Scientist: The target site has a striking feature: a phenylalanine on a helix, in a patch otherwise rich in charged side chains. The protein is a nucleotidyltransferase domain-containing protein from Ruminococcus difficilis, possibly just one domain of it.

The target sequence is MQVWFYPEFSRHFGRYYRKGVVVMPTRSEIENTIKALLVRYNAEYALLFGSYARGEETPDSDIDVVVFGGKNFKKSNIFAFAEDLREALGINADVFEISEVDKGSPLYENLMNEGIEILR

The starting minibinder, 93 residues long, is MSELSKKFRRGVIRKIEREFERVEEYIESKSSGNNEDEISRLKASLKIAKRYLEEAKKSTDPKPFKKLFEFLQKSKDIFGKGFFVVNFIGILQ

Folding the sequences together gives this model.
């Protein structure tokens, strides 16, 4: 279990005091949760990217995920996927479906360079 | 409203709020006067979008969300390609 205490003032500090100690999810917990959600929503696979993929996460970091939904995925379910992920891991998440991502964008390049593949 | 519909609504709200945060971070990071006009338009547009979101959060009436999405669609040029809010609208259509 990974433990993190965030001492900065006011809003951030108050958030950590409500929990006493911030428990950040492990890579395995993140991956297993995403795998379960891929199954639940009939999505093909996902890429984890951003600070959690790089191992640079802090208690303020969001989990960054792109879902490759495929033919059986109802794209509007991406919002429910995101809420389930946040609830399961207890931290904020940015969840995209791949059709949202412009292939010419810096986001797409970052995803391709650092994305960690998560399979069902 | 079903549990799945409530979950979708919360997810949409959270995604829009995250994009607003990214826009705010971008605005805060700018110190150059050569972008002043762009930043002023962005600030004004963000304020309007936030107002629509707050109205949408107050009731289950879908009309305030429709107004928000119409405004975001019309404002694509102001928000630019760098902000995800513009791109995710295609998922909702």
């Amino acid at each position: 279990m990974q433990v993190w205490f965030y001492p900065e003032f006011s809003r951030h500090f108050g958030r950590y005091y409500r929990k006493g100690v911030v428990v950040m999810p492990t890579r395995s917990e993140i991956e297993n949760t995403i795998k379960a959600l891929l199954v639940r929503y009939n999505a093909e696979y996902a890429l984890l990217f951003g600070s959690y993929a790089r191992g640079e996460e802090t208690p303020d970091s969001d989990i960054d995920v792109v879902v490759f939904g495929g033919k059986n995925f109802k794209k509007s379910n991406i919002f429910a996927f995101a809420e389930d992920l946040r609830e399961a891991l207890g931290i904020n998440a940015d969840v995209f479906e791949i059709s949202e991502v412009d292939k010419g964008s810096p986001l797409y390049e970052n995803l391709m360079n650092e994305g960690i593949e998560i399979l069902r | 409203m079903s549990e799945l519909s409530k979950k979708f609504r919360r997810g949409v709200i959270r995604k829009i709020e995250r994009e607003f945060e990214r826009v705010e971070e971008y605005i805060e990071s700018k110190s150059s006067g050569n972008n002043e006009d762009e930043i002023s338009r962005l600030k004004a547009s963000l304020k309007i979008a936030k107002r629509y979101l707050e109205e949408a959060k107050k009731s289950t009436d879908p009309k305030p969300f429709k107004k928000l999405f119409e405004f975001l669609q019309k404002s694509k040029d102001i928000f630019g390609k760098g902000f995800f809010v513009v791109n995710f609208i295609g998922i909702l259509q």

Colleague: That phenylalanine is the target's Phe79. All the structures here are computed, and every effect on binding is inferred from them rather than measured. Each step mutates the parent sequence, meaning the best binder so far.

Scientist: Take Lys7Glu + Phe8Leu + Arg18Asp + Phe84His. In the binder's first helix, Lys7 pairs with target Asp84, Phe8 rests on target Asn77 and Ala80, and Arg18 pairs with target Asp62 and Asp94. Binder Phe84, in a loop, meets target Phe96. Is affinity gained or lost?

Colleague: Predicted affinity drops sharply, and no reliable complex emerges. Putting acids where two basic residues face target aspartates probably causes repulsion, though the four effects can't be separated.

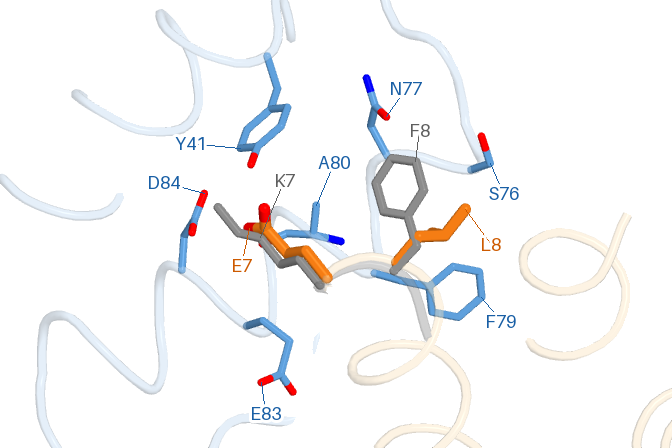
Phe8Leu and Lys7Glu, overlaid on the parent's pose near target Ala80, Glu83 and Asp84, with old side chains gray, new ones orange and target residues blue. These views use one predicted model apiece and draw its polar contacts as dashes; some don't hold up in repeat predictions, and the text doesn't count them.

Scientist: Gly90, in the binder's fourth helix, has no lasting target contact. Does Gly90Lys bring stronger binding?

Colleague: Yes, stronger binding is predicted, so it joins the parent sequence. Lys90 makes no steady contact either, leaving the gain unexplained by the interface. Lysine favors a helix more than glycine does, which may help.

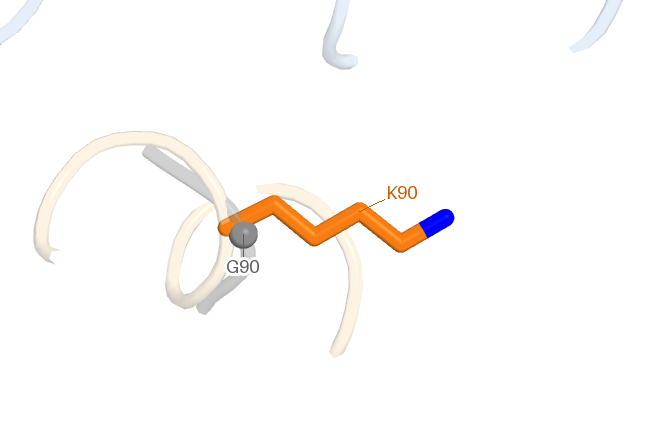
Gly90Lys, with no target residue close enough to draw.

Scientist: Does Lys7Ile + Phe8Gln + Glu19Arg + Leu92Ile weaken or strengthen the grip? Lys7 holds target Asp84, Phe8 now lies against target Ser76 and Phe79, Glu19 grazes target Phe96, and Leu92 leans on target Phe79.

Colleague: It greatly weakens the modelled grip, leaving the binder's position uncertain. Removing a salt bridge while altering two neighbors of target Phe79 may be too much at once.

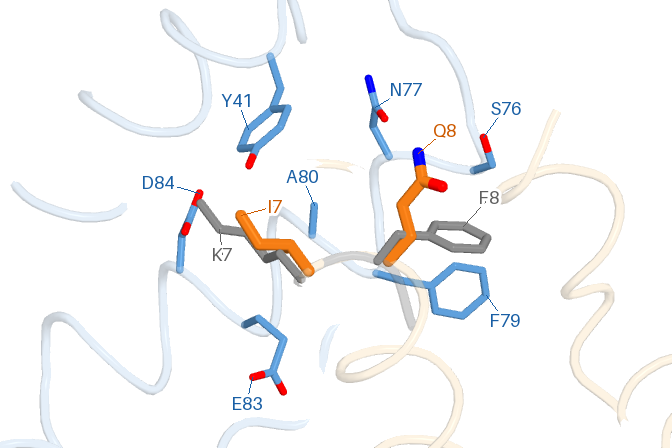
Lys7Ile and Phe8Gln, overlaid on the parent's pose near target Ser76, Phe79 and Asp84.

Scientist: Binder Lys15 touches target Phe79, hydrogen-bonds to the backbone of target Val95 and pairs with target Glu100. If Lys15Gln were built, would it beat the parent sequence?

Colleague: Probably not; it is predicted to fall far short, with no convincing pose. Glutamine may be a poor fit here, keeping a long polar side chain beside the target's ring without the charge to pair with its Glu100.

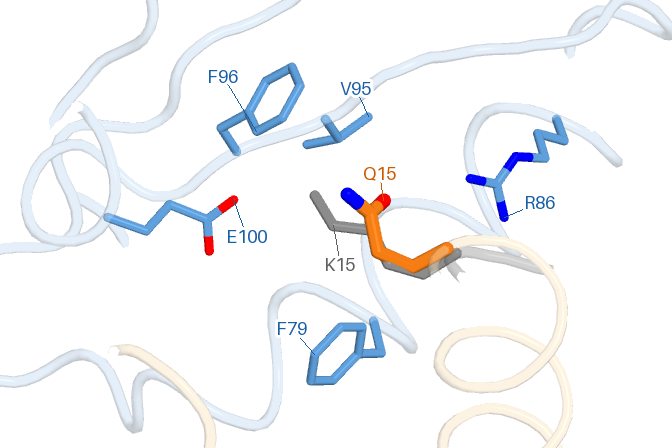
Lys15Gln beside target Phe79, Val95 and Glu100.

Scientist: Tell me whether Phe83Val gains or loses affinity. This binder loop residue has no regular partner on the target.

Colleague: Neither; computed affinity is about the same, and the parent sequence stays. Val83 also stays clear of the target. Binder Phe84 loses a contact with target Ser105, apparently at little cost.

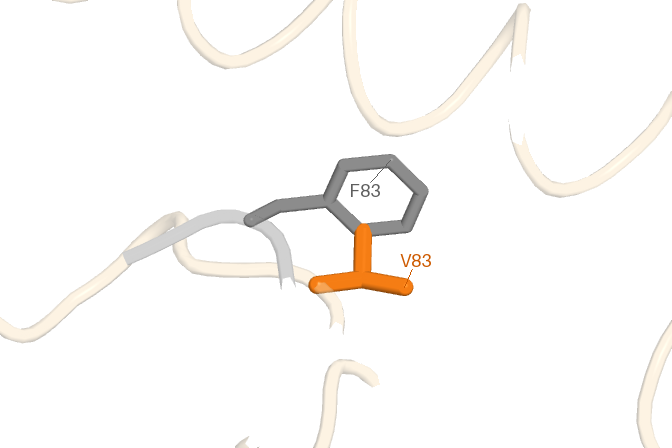
Phe83Val, with no target residue within drawing range.

Scientist: Arg22, in the binder's first helix, forms a salt bridge with target Asp94. Does Arg22Met make binding stronger?

Colleague: No, predicted binding weakens, and the docking becomes unreliable. Methionine is long and flexible but uncharged, so the likely cost is the lost attraction to that aspartate.

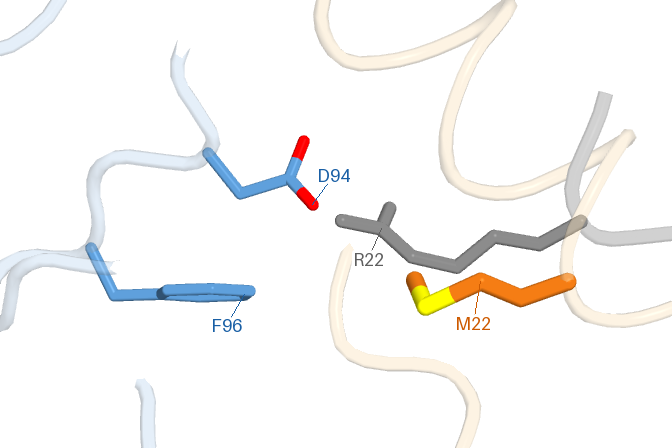
Arg22Met near target Asp94 and Phe96.

Scientist: Phe88, in the fourth helix, sits against target Phe79 and Glu100. What does Phe88His do to the grip?

Colleague: It weakens it in the model. His88 keeps no steady contact, binder Asn87 lets go of target Glu100 and Asp102, and binder Phe84 leaves target Ser105. A smaller, more polar ring probably covers target Phe79 poorly, loosening the adjoining binder loop too.

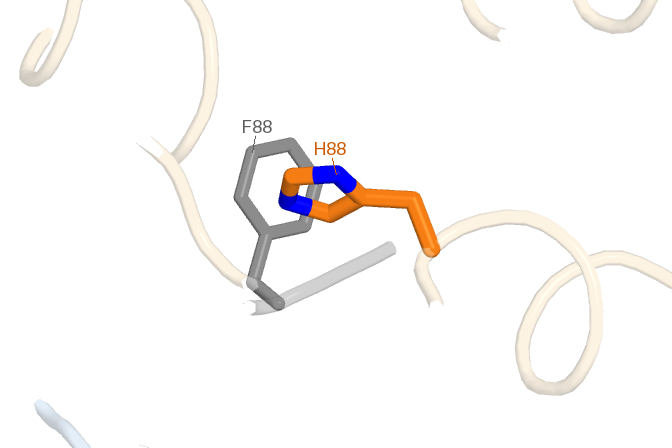
Phe88His, with the parent overlaid on the new pose and no target residue near enough to draw.

Scientist: Would Phe8His + Gly11Leu + Phe88Lys + Leu92Trp outdo the parent sequence? Phe8, Phe88 and Leu92 all contact target Phe79, while Gly11 just brushes that ring and target Glu83 and Arg86.

Colleague: It is expected to fall well behind, and no dependable pose is found. Two phenylalanines turn polar while two other positions grow, which could both strip and crowd the surroundings of target Phe79.

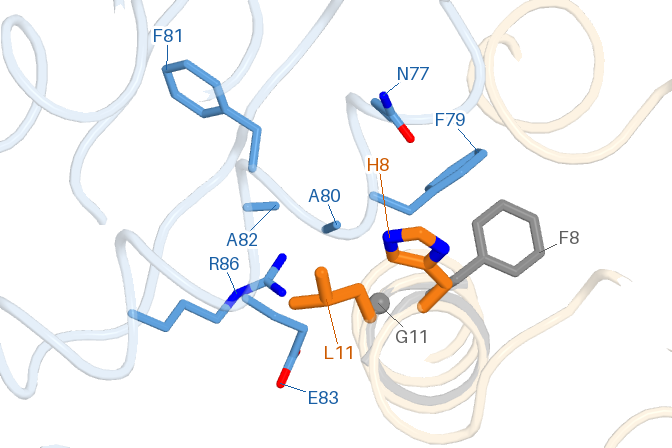
Phe8His and Gly11Leu, overlaid on the parent's pose near target Phe79, Glu83 and Arg86.

Scientist: Does Glu25Leu + Val85Gly + Phe88Leu gain or lose affinity? Of the three, only Phe88 steadily touches the target, at Phe79 and Glu100.

Colleague: It loses predicted affinity. Leu88 still reaches target Phe79 but not Glu100, Gly85 skims target Glu100 and Asp102, and Leu25 makes no lasting contact. Binder Phe84 and Asn87 lose contacts as well. I suspect leucine is too small a substitute for the ring, but it isn't changed alone.

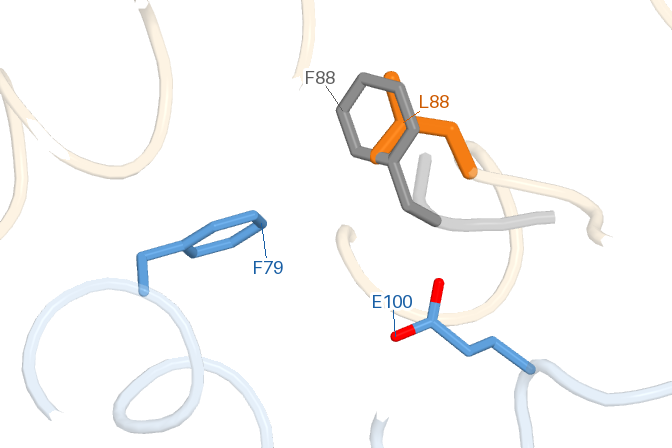
Phe88Leu beside target Phe79 and Glu100.

Scientist: Does Phe8Glu + Arg14Tyr + Glu19Leu + Val85Gly give stronger binding? Phe8 contacts target Ser76 and Phe79, Arg14 lies against target Arg86, Glu19 grazes target Phe96, and Val85 has no steady partner.

Colleague: Yes, predicted binding improves, and all four are carried forward. Tyr14 rests on target Arg86, Glu8 only brushes the target, and Leu19 and Gly85 make no firm contact. Binder Phe84 leaves target Ser105 and Leu107. Tyrosine plausibly removes a repulsion between arginines and offers a ring to the remaining positive charge, though the credit belongs to the set. The phenylalanine at binder position 8 is evidently dispensable here.

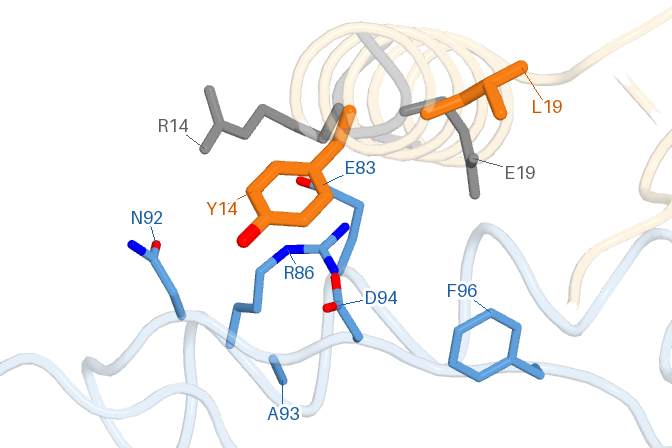
Arg14Tyr and Glu19Leu near target Arg86, Asp94 and Phe96.

Scientist: Does Lys7Glu + Glu8Val + Gly80Ser + Gly82Ala tighten or loosen the grip? Lys7 still pairs with target Asp84, and Glu8 skims the helix around target Phe79. Gly80, in the third helix, has no steady contact, and loop residue Gly82 grazes target Asp102.

Colleague: It loosens the computed grip greatly. Glu7 sits near the like charge of target Glu83, the likeliest culprit. Ser80 and Ala82 hold nothing. Val8 reaches target Phe79, and binder Tyr14, Phe84 and Gly85 gain contacts, but these don't compensate.

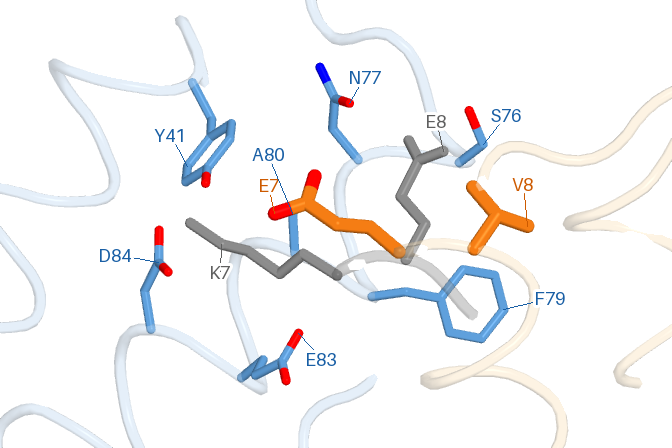
Lys7Glu and Glu8Val near target Phe79, Glu83 and Asp84.

Scientist: Glu25, in the first helix, has no persistent target contact. Would Glu25Leu alone beat the parent sequence?

Colleague: Probably not; they are predicted to be about even, so it isn't kept. Leu25 stays off the interface, which may be why. Binder Gly85 gains a backbone hydrogen bond with target Asp102, while binder Lys7 approaches the positive target Arg40.

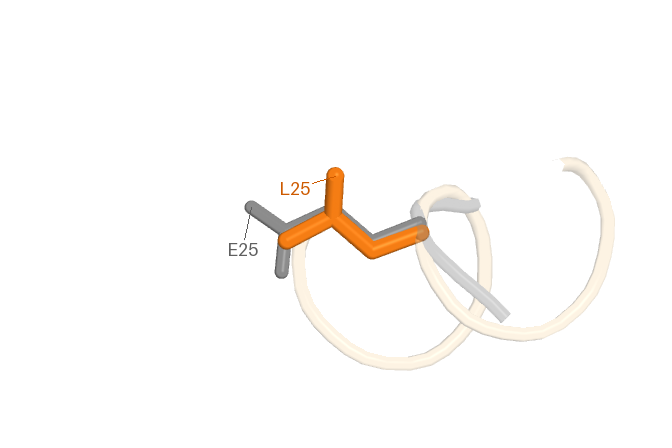
Glu25Leu, with the parent overlaid on the new pose and no target residue close enough to show.

Scientist: Is affinity gained or lost with Arg10Leu + Gly11His + Tyr14Glu + Gly82Arg? Arg10 pairs with target Glu83 and Glu87, and Tyr14 rests on target Arg86. Gly11 lightly touches target Phe79, Glu83 and Arg86, and Gly82 target Asp102.

Colleague: Much predicted affinity is lost, along with any trustworthy pose. Leucine can't make Arg10's salt bridges, and histidine may not fit where glycine lies so near the target helix. Either could outweigh any attraction between Glu14 and target Arg86.

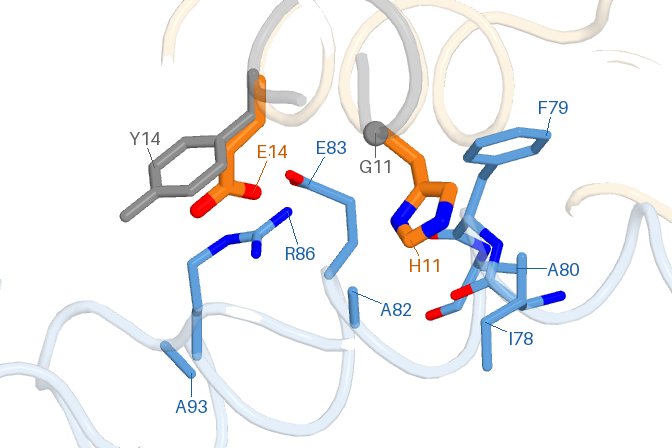
Tyr14Glu and Gly11His, overlaid on the parent's pose near target Phe79, Glu83 and Arg86.

Scientist: Does Arg10Met + Arg22Glu + Ile91Phe strengthen binding? Arg10 holds those two glutamates, Arg22 now only grazes target Asp94, and Ile91 nestles among target Lys75, Ser76, Phe79 and Glu100.

Colleague: No, modelled binding is far weaker, with no settled arrangement. The changes remove salt bridges, put an acid near target Asp94 and enlarge a well-surrounded side chain. Any of these could be responsible.

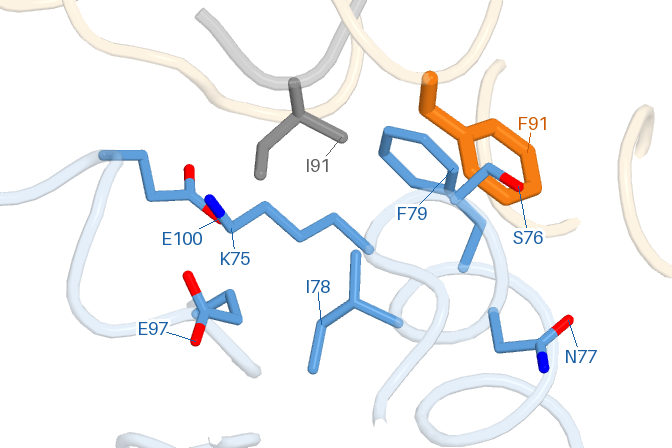
Ile91Phe, overlaid on the parent's pose among target Lys75, Ile78, Phe79 and Glu100.

Scientist: How does Tyr14Glu + Asn87Arg + Ile91Trp + Leu92Trp affect the grip? Tyr14 lies on target Arg86, Asn87 brushes target Glu100 and Asp102, and Ile91 and Leu92 both touch target Phe79.

Colleague: The predicted grip is much weaker, and the binder can't be placed with confidence. Two adjacent tryptophans may overfill the space around target Phe79, and losing the Tyr14 ring could add to the cost.

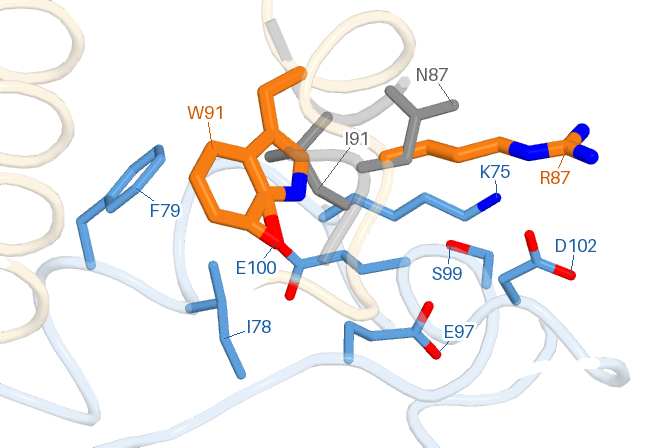
Ile91Trp and Asn87Arg near target Phe79, Glu100 and Asp102.

Scientist: If Lys15Ala + Glu25Leu + Lys30Met were built, would it beat the parent sequence? Lys15 engages target Phe79, Val95 and Glu100, while its two helix-mates have no steady contacts.

Colleague: Most likely, yes, by a wide predicted margin, and all three are kept. Ala15 still touches target Phe79 but gives up the hydrogen bond and salt bridge. Leu25 and Met30 stay off the target. Binder Met1 settles onto target Ser76 and Phe79, binder Leu92 leaves that ring, and binder Lys7 nears target Arg40.

The charge at binder position 15 is therefore not essential. Perhaps small, helix-favoring alanine allows a close fit without the unpaired polar group that glutamine brings. Glu25Leu alone makes little difference, but the contributions of Lys15Ala and Lys30Met remain entangled.

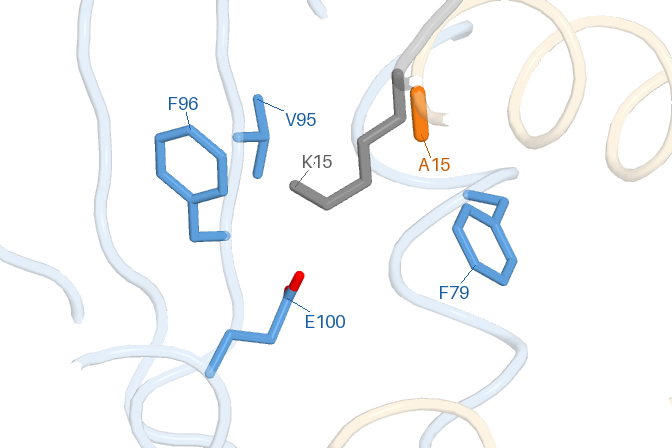
Lys15Ala beside target Phe79, Val95 and Glu100.

Scientist: Does Ser2Glu + Gly82Glu + Phe83Val gain or lose affinity? All are in binder loops, and only Gly82 touches the target, faintly, at Asp102.

Colleague: It loses a great deal of computed affinity. Glu82 presses against target Asp102, probably causing repulsion. Glu2 and Val83 make no steady contact, and binder Met1 leaves target Ser76 and Phe79, though binder Leu92 returns to the ring. Phe83Val is about neutral on its own earlier, so I suspect the new acids.

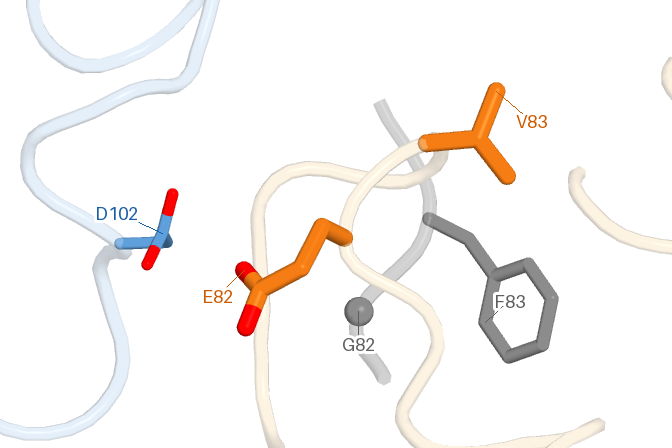
Gly82Glu and Phe83Val near target Asp102.

Scientist: Which design is best overall?

Colleague: The one carrying Phe8Glu + Arg14Tyr + Lys15Ala + Glu19Leu + Glu25Leu + Lys30Met + Val85Gly + Gly90Lys. It is predicted to bind far better than the starting design, with a confidently modelled interface.

Its sequence is MSELSKKERRGVIYAIERLFERVELYIESMSSGNNEDEISRLKASLKIAKRYLEEAKKSTDPKPFKKLFEFLQKSKDIFGKGFFGVNFIKILQ

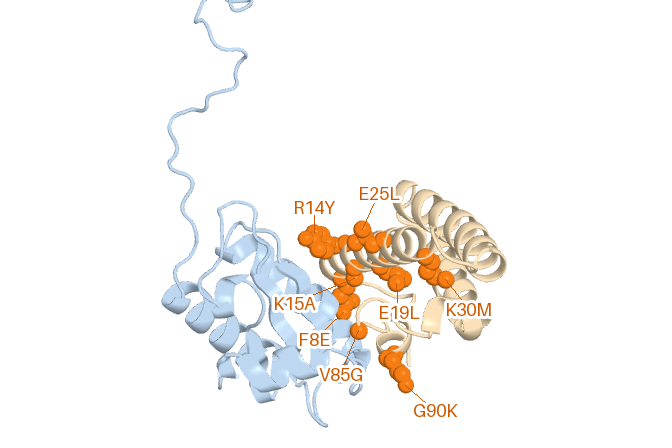
The final complex, with the target pale blue, the binder pale orange and side chains that differ from the start as orange spheres.

Scientist: So what does this target want from a binder?

Colleague: The predictions favor a snug nonpolar cover for target Phe79, supplied by binder Met1, Val12, Ala15, Phe88 and Ile91, with phenylalanine preferred at 88. Around it they favor positive side chains facing the target's acids: binder Lys7 at Asp84, Arg10 at Glu83 and Glu87, Arg18 at Asp62 and Asp94, and Arg22 near Asp94. Against target Arg86, the best design uses neutral, aromatic Tyr14. In the binder loop, Val86 meets target Phe96, and Gly85 and Asn87 make backbone hydrogen bonds with target Asp102 and Glu100. Just beyond, binder Lys90 rests on target Ser99.

The predictions disfavor glutamine at binder position 15, histidine at 88 and methionine at 22. With less certainty, since these come in groups, they also argue against acids at binder positions 7, 14, 18, 22 and 82, losing Arg10, and bulky side chains at 11, 91 and 92.